The target is a type II toxin-antitoxin system RelE/ParE family toxin from Dietzia.

Target sequence: MDVEYATKKLERTCNSSRLLKKEFGAPAGKAVEKRIVQLRTADCMDDLKYVTGKWHEMSGDLKGEWAAHLTPNWRIVVVPVGNDAVQVVRIEDYH

Starting nanobody, numbered sequentially along its chain: QVQLVESGGGLVQAGGSLRLSCAASGSTDSIFRMGWYRQAPGKQRDFLAVILVFGITNYADSVKGRFTISRDNAKNTAYLQMNSLKVEDTAVYYCAALLAGLGRFDYWGQGTQVTVSS

Predicted starting complex, target first:
Amino acid sequence: MDVEYATKKLERTCNSSRLLKKEFGAPAGKAVEKRIVQLRTADCMDDLKYVTGKWHEMSGDLKGEWAAHLTPNWRIVVVPVGNDAVQVVRIEDYH
Amino acid sequence: QVQLVESGGGLVQAGGSLRLSCAASGSTDSIFRMGWYRQAPGKQRDFLAVILVFGITNYADSVKGRFTISRDNAKNTAYLQMNSLKVEDTAVYYCAALLAGLGRFDYWGQGTQVTVSS
């Protein structure tokens, strides 16, 4: 899928190993890189059920957003855009 | 920083309609999601409806078919059209916004009172 970014700061940070490490540390930064490769490789959201990261559709008021684990406390959140693209929306600590 | 101001609340008879507005101001470029919630006295806050910047919507089962959320991105404003109002819809109605970006940032309005009389 084509990978889009909701903000310029997300795009710049997610495309830089140095900024990812600076912002999130080495383990989480490497996990972000892996999740983005998974998104680029997948043809649709359902393909993500077969890769690492525990990709899942969120529930409740966040339904329609998808998340994967980065570390035990951090997740990447994305949204499908049409049939062949996905947008990175947030990288967040979820306590 | 984002500020949210709700308007359009008031007193309405059962079976009536109201339209709530939520105007966002400040650093609104990153607003990804806007939603409506309500809280009656002595109850927990309930989710009602959410709209994404792409126009994707979700509704709580309790209001599906009666309430419609919409969004004007040019005005940074969300709307909640409430039809077929019931006495049990009486509550303070809150607007919320969730931003895209690095981290999680939720912003809330101060609320607007809706009172439905029989």

All structures and binding effects described here are computed predictions, and none has been measured.

The first mutant is Ser30Asn/Arg33Leu/Leu102Phe. The binder's Ser30 grazes target Thr7, and its Arg33 hydrogen-bonds to the backbone of target Asp61 and rests against Leu62. In CDR3, Leu102 sits on a helical patch formed by target Lys9, Leu10, Thr13, Glu23 and Phe24. Predicted affinity falls sharply from that of the starting design. No reliable complex emerges, so the contacts cannot show which mutation is responsible.

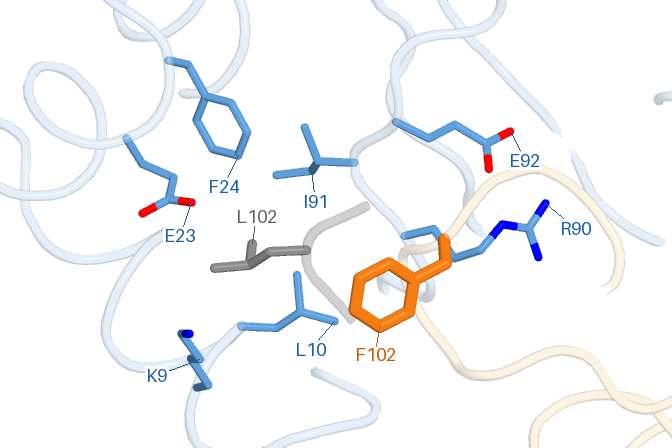
Leu102Phe is overlaid on the earlier pose, with the old side chain gray, the new one orange and target residues, including Leu10 and Phe24, blue. The close-ups each come from a single predicted structure, whose polar contacts are dashed; some don't hold up in repeat predictions, and the text doesn't count them.

Phe54Met/Gly101Arg/Leu102Lys changes a CDR2 contact with target Gln87, the CDR3 glycine whose backbone pairs with target Val89 and Ile91, and the leucine on the helical patch. This mutant is predicted to bind far worse. It has no dependable pose, perhaps because two long, positive side chains fit poorly on a partly nonpolar surface beside target Lys9.

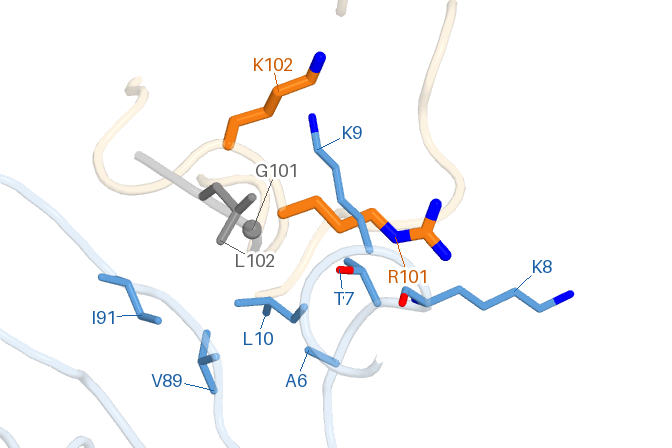
Gly101Arg and Leu102Lys are overlaid on the earlier pose near target Lys9, Leu10, Val89 and Ile91.

Arg33Leu alone replaces the CDR1 arginine that reaches target Asp61 and Leu62. Computed binding drops steeply, and the binder cannot be placed with confidence. A leucine side chain cannot donate a hydrogen bond to the target backbone, which probably matters here. This mutation could by itself account for the first mutant's result.

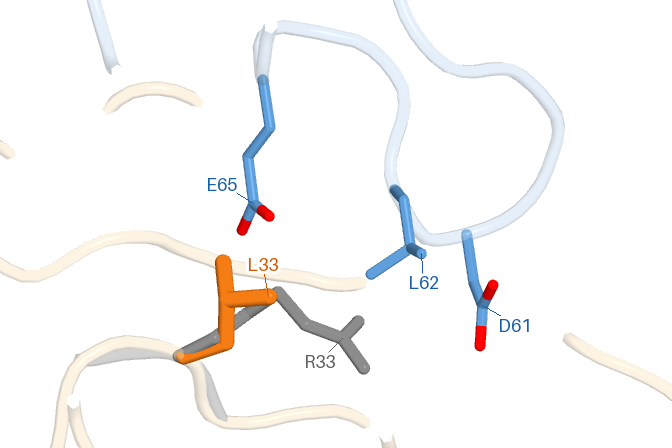
Arg33Leu is overlaid on the earlier pose beside target Asp61, Leu62 and Glu65.

In Leu52Glu/Phe54Val/Leu102Asn, the outgoing residues respectively brush target Val79, lie against Gln87 and cover the helical patch. Predicted affinity falls a long way, and no trustworthy pose remains. Polar groups facing nonpolar target side chains are a plausible cause, although the smaller residue at binder position 54 may contribute.

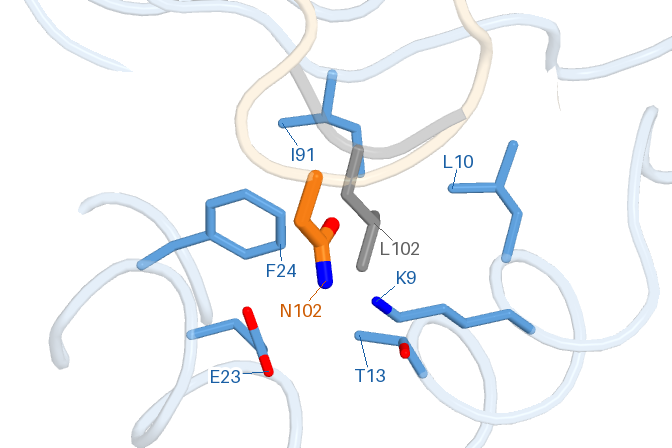
Leu102Asn is shown with target Lys9, Leu10, Thr13, Glu23 and Phe24.

Ser30Asn/Leu102Phe alters the light contact with target Thr7 and the residue on the helical patch. The pair is predicted to bind worse, so the starting design stays in place. The binder's Asn30 now lies against target Thr7, while its Phe102 meets the same residues as the leucine did. These contacts do not explain the decline.

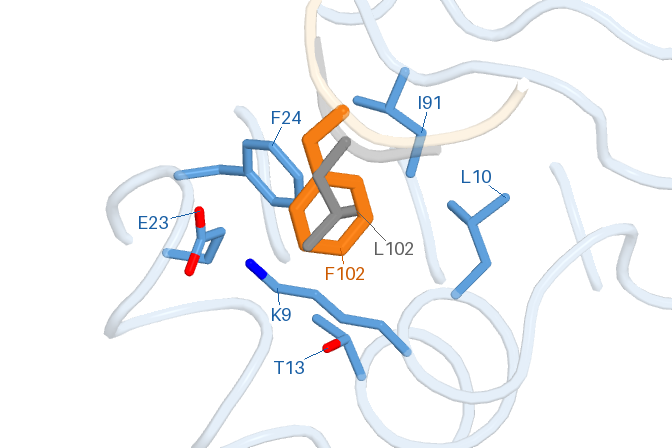
Leu102Phe appears among target Lys9, Leu10, Thr13, Glu23 and Phe24.

Val50Thr/Ile56Asn/Leu102Phe combines the same change on the helical patch with two in CDR2, where Val50 only skims target Asp61 and Ile56 has no lasting contact. Computed binding goes up, making this the best design so far. Thr50 settles against target Asp61 and hydrogen-bonds to its backbone, while the binder's Asn56 stays free of the target and Phe102 covers the same patch. Nearby, binder Arg33 and Asn58 gain hydrogen bonds to the target backbone at Lys63 and Gly60 respectively, and framework Phe47 meets Gly60. A better hold on this target loop may explain the gain, but no single mutation can be credited.

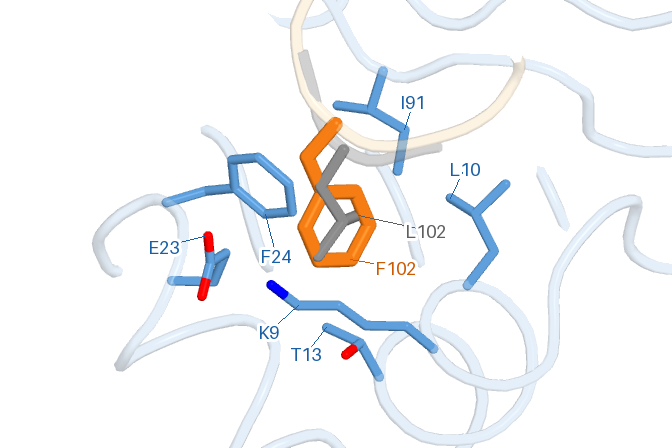
Leu102Phe is drawn with target residues including Leu10, Phe24 and Ile91.

On that new background, Gly101Glu adds a side chain where the binder's backbone pairs with target Val89 and Ile91. The mutant is predicted to bind much worse and yields no credible pose. The close approach of the two backbones probably leaves too little room for glutamate.

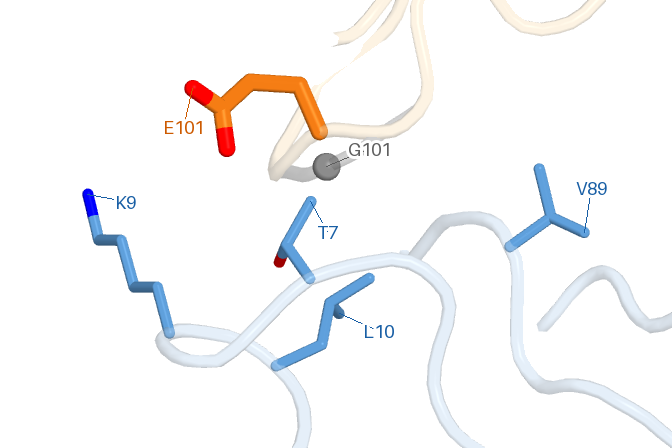
Gly101Glu is shown near target Thr7, Lys9, Leu10 and Val89.

Phe32Tyr/Phe105Val changes a CDR1 ring lying on target Val79 and Val89, and a CDR3 ring with no stable target contact. Predicted affinity rises, and both mutations are carried forward. Tyr32 hydrogen-bonds to target Glu65 and Arg90 while still touching Val89. Binder Val105 makes no lasting contact either, and its neighbor Arg104 leaves target Glu92. The new hydroxyl is the likelier source of the gain, since it lets a ring on a nonpolar surface reach the charged residues alongside.

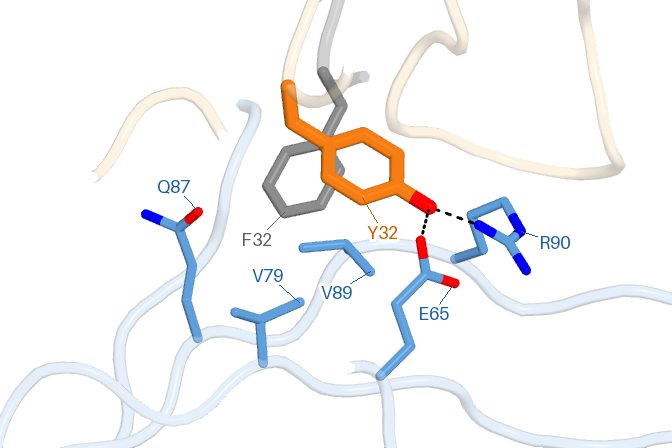
Phe32Tyr is shown with target Glu65, Val79, Gln87, Val89 and Arg90.

Tyr32Arg/Leu98Lys replaces that tyrosine along with a CDR3 leucine in faint contact with target Leu62, Glu65 and Arg90. Computed binding goes far down, leaving the pose uncertain. Losing the ring and bringing two positive charges near target Arg90 could both be costly.

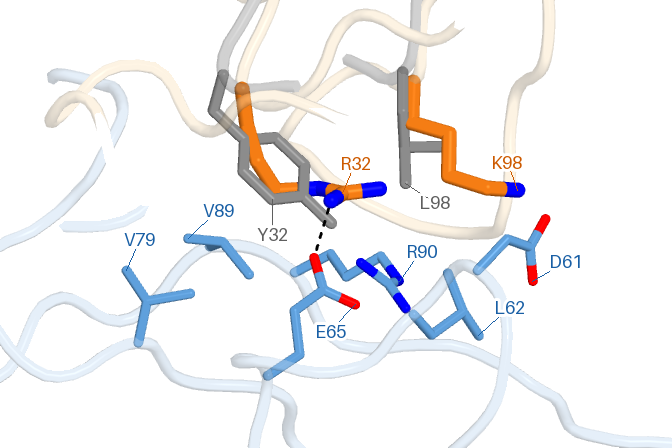
Tyr32Arg and Leu98Lys appear with target residues including Leu62, Glu65 and Arg90.

Asn58Asp puts a charge on the CDR2 residue that hydrogen-bonds to the backbone of target Gly60. It is predicted to bind better and becomes the best design so far. Asp58 only grazes target Gly60 and Lys63, and binder Thr50 loses its hydrogen bond to target Asp61, so the contacts do not account for the improvement. Longer-range attraction to target Lys63 is one possibility.

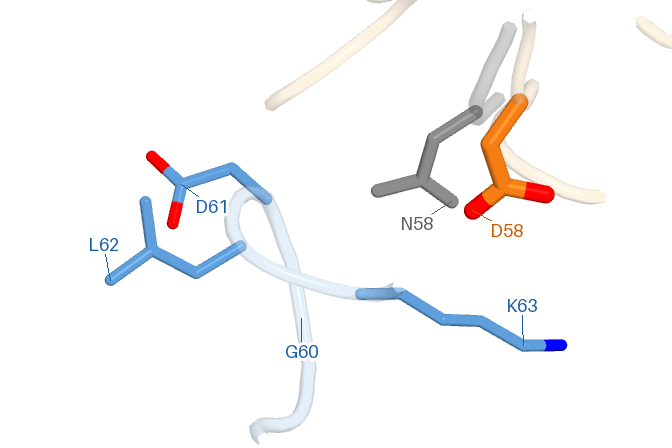
Asn58Asp is shown beside target Gly60, Asp61, Leu62 and Lys63.

Tyr32Phe removes only the hydroxyl from the residue that hydrogen-bonds to target Glu65 and Arg90. The fall in predicted affinity is large. The ring still touches target Glu65, Val79 and Val89, but the hydrogen bonds are gone. Elsewhere, binder Leu52 leaves target Val79, binder Leu98 meets target Arg90, and binder Arg104 comes near the like-charged target Arg75. This single mutation is the clearest evidence for the value of the hydroxyl.

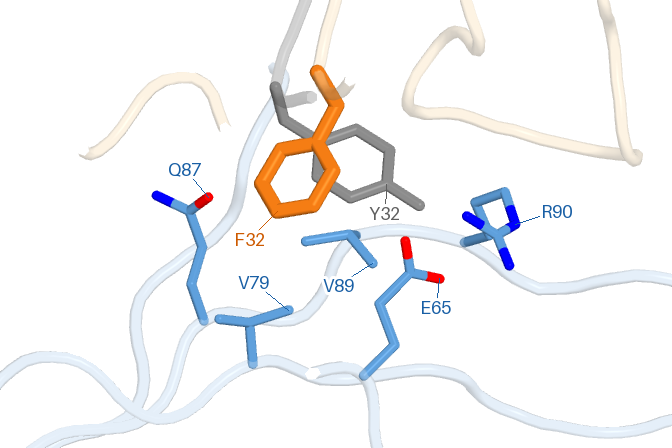
Tyr32Phe is shown with target Glu65, Val79, Gln87, Val89 and Arg90.

Phe102Leu/Gly103Val returns leucine to the helical patch and replaces the glycine whose backbone pairs with target Ile91. This mutant is predicted to bind far worse. The binder's Leu102 keeps the patch contacts, but Val103 loses the backbone hydrogen bond and scarcely reaches target Ile91. Binder Tyr32 also trades its bonds to target Glu65 and Arg90 for one to Gln87. Because leucine was tolerated in the starting design, the likelier cause is the branched valine disturbing the backbone pairing and shifting the binder.

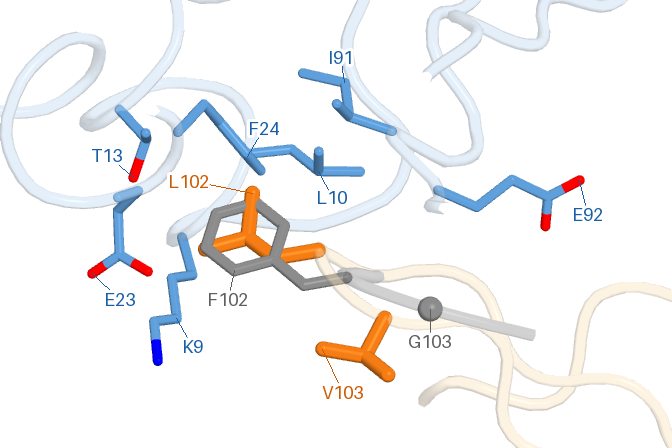
Phe102Leu and Gly103Val appear with target residues including Leu10, Phe24, Ile91 and Glu92.

Arg33Met/Phe102Asn changes both the ring on the helical patch and the CDR1 arginine, which by now bonds to the target backbone at Asp61 and Lys63 and forms a salt bridge with Glu65. Computed binding plunges, with no convincing complex. Methionine cannot reproduce those polar interactions and asparagine offers little nonpolar surface, so either may be responsible.

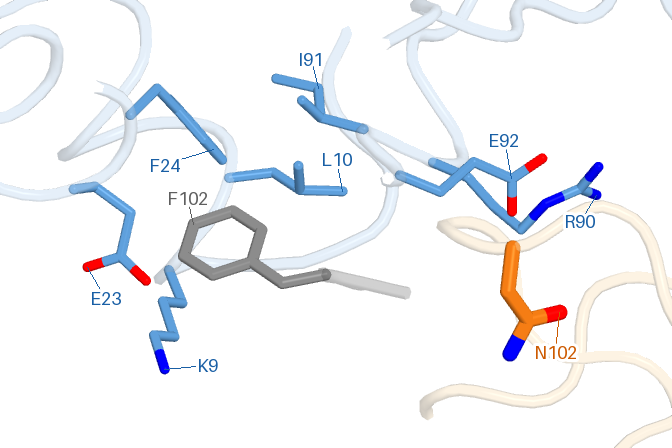
Phe102Asn is overlaid on the earlier pose near target Lys9, Leu10, Glu23 and Phe24.

Tyr32Phe/Leu52Asn alters the tyrosine bonded to target Glu65 and Arg90, and a CDR2 leucine resting on target Val79. Predicted affinity is much lower. Phe32 keeps only target Val79 and Val89, binder Asn52 hardly reaches that Val79, and binder Arg104 again approaches target Arg75. Removing the hydroxyl is already very costly alone, so the effect of Leu52Asn is unclear.

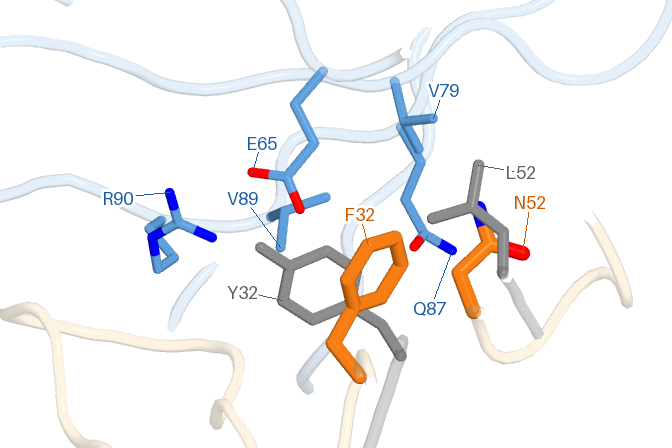
Tyr32Phe and Leu52Asn are drawn with target residues including Glu65, Val79 and Arg90.

Ser30Asn/Arg33Leu/Leu52Asn changes the serine near target Thr7, the arginine holding the target's Asp61 loop and Glu65, and the leucine on target Val79. Computed binding goes down heavily, and no pose is reliable. The result is consistent with Arg33Leu alone and says little about either asparagine.

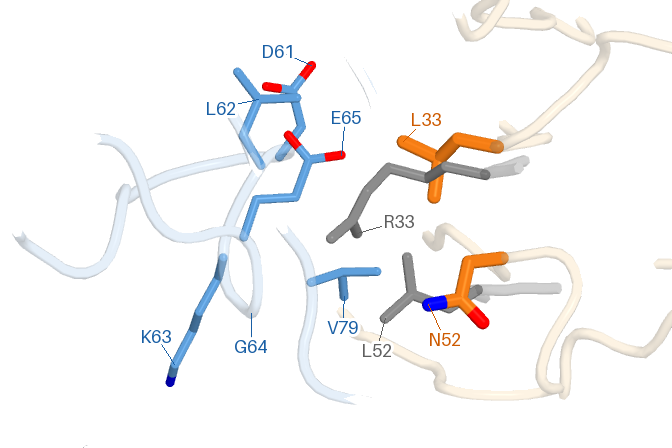
Arg33Leu and Leu52Asn are shown with target Asp61 through Glu65, and Val79.

Ser30Asn/Tyr32Phe replaces two CDR1 residues, one brushing target Thr7 and the other bonded to target Glu65 and Arg90. It is predicted to bind far worse than the best design so far. The new asparagine sits against target Thr7, the phenylalanine touches only target Val79 and Val89, and binder Leu52 slips off Val79. The added contact apparently cannot make up for the missing hydrogen bonds.

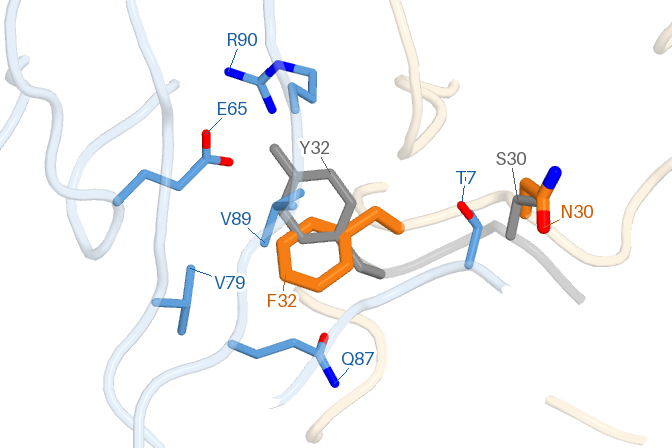
Ser30Asn and Tyr32Phe appear with target residues including Thr7, Glu65, Val89 and Arg90.

The best design overall carries Phe32Tyr/Val50Thr/Ile56Asn/Asn58Asp/Leu102Phe/Phe105Val. It is predicted to bind far better than the starting nanobody, and its interface is modelled with confidence.

Final sequence: QVQLVESGGGLVQAGGSLRLSCAASGSTDSIYRMGWYRQAPGKQRDFLATILVFGNTDYADSVKGRFTISRDNAKNTAYLQMNSLKVEDTAVYYCAALLAGFGRVDYWGQGTQVTVSS

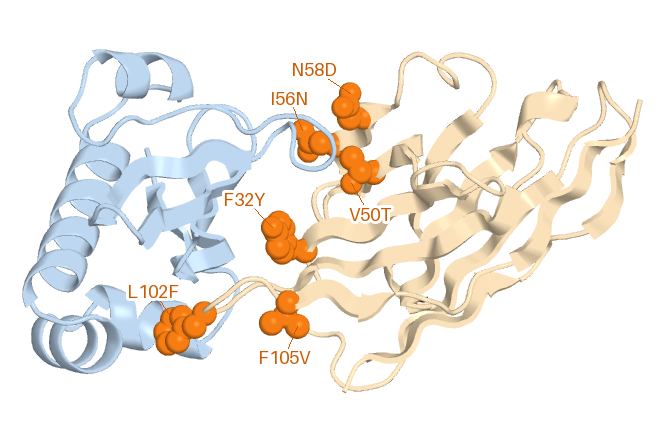
The whole final complex shows the target in pale blue and the binder in pale orange, with side chains that differ from the start as orange spheres.

Against this target, the predictions favor a CDR3 that pairs its backbone with the target strand at Val89 and Ile91. Glycines at binder positions 101 and 103 suit that pairing, and a large nonpolar residue between them, phenylalanine or leucine, covers the helical patch. In CDR1, the favored residues are Tyr32, whose ring lies on the target's valines while its hydroxyl reaches Glu65 and Arg90, and Arg33, which engages the target's loop backbone and Glu65.

Around these, framework Tyr37 and Phe47 meet target Asp61, while Leu52 and Phe54 of CDR2 together cover target Val79, Val81 and Gln87. Aspartate is favored over asparagine at binder position 58, for uncertain reasons. The retained mutations at 50, 56, 102 and 105 were never tested singly.

The predictions argue most directly against removing the Tyr32 hydroxyl, replacing Arg33 with a nonpolar residue, or putting a bulky side chain at binder position 101. Evidence from combined mutations also discourages valine at 103 and polar or charged residues at 102.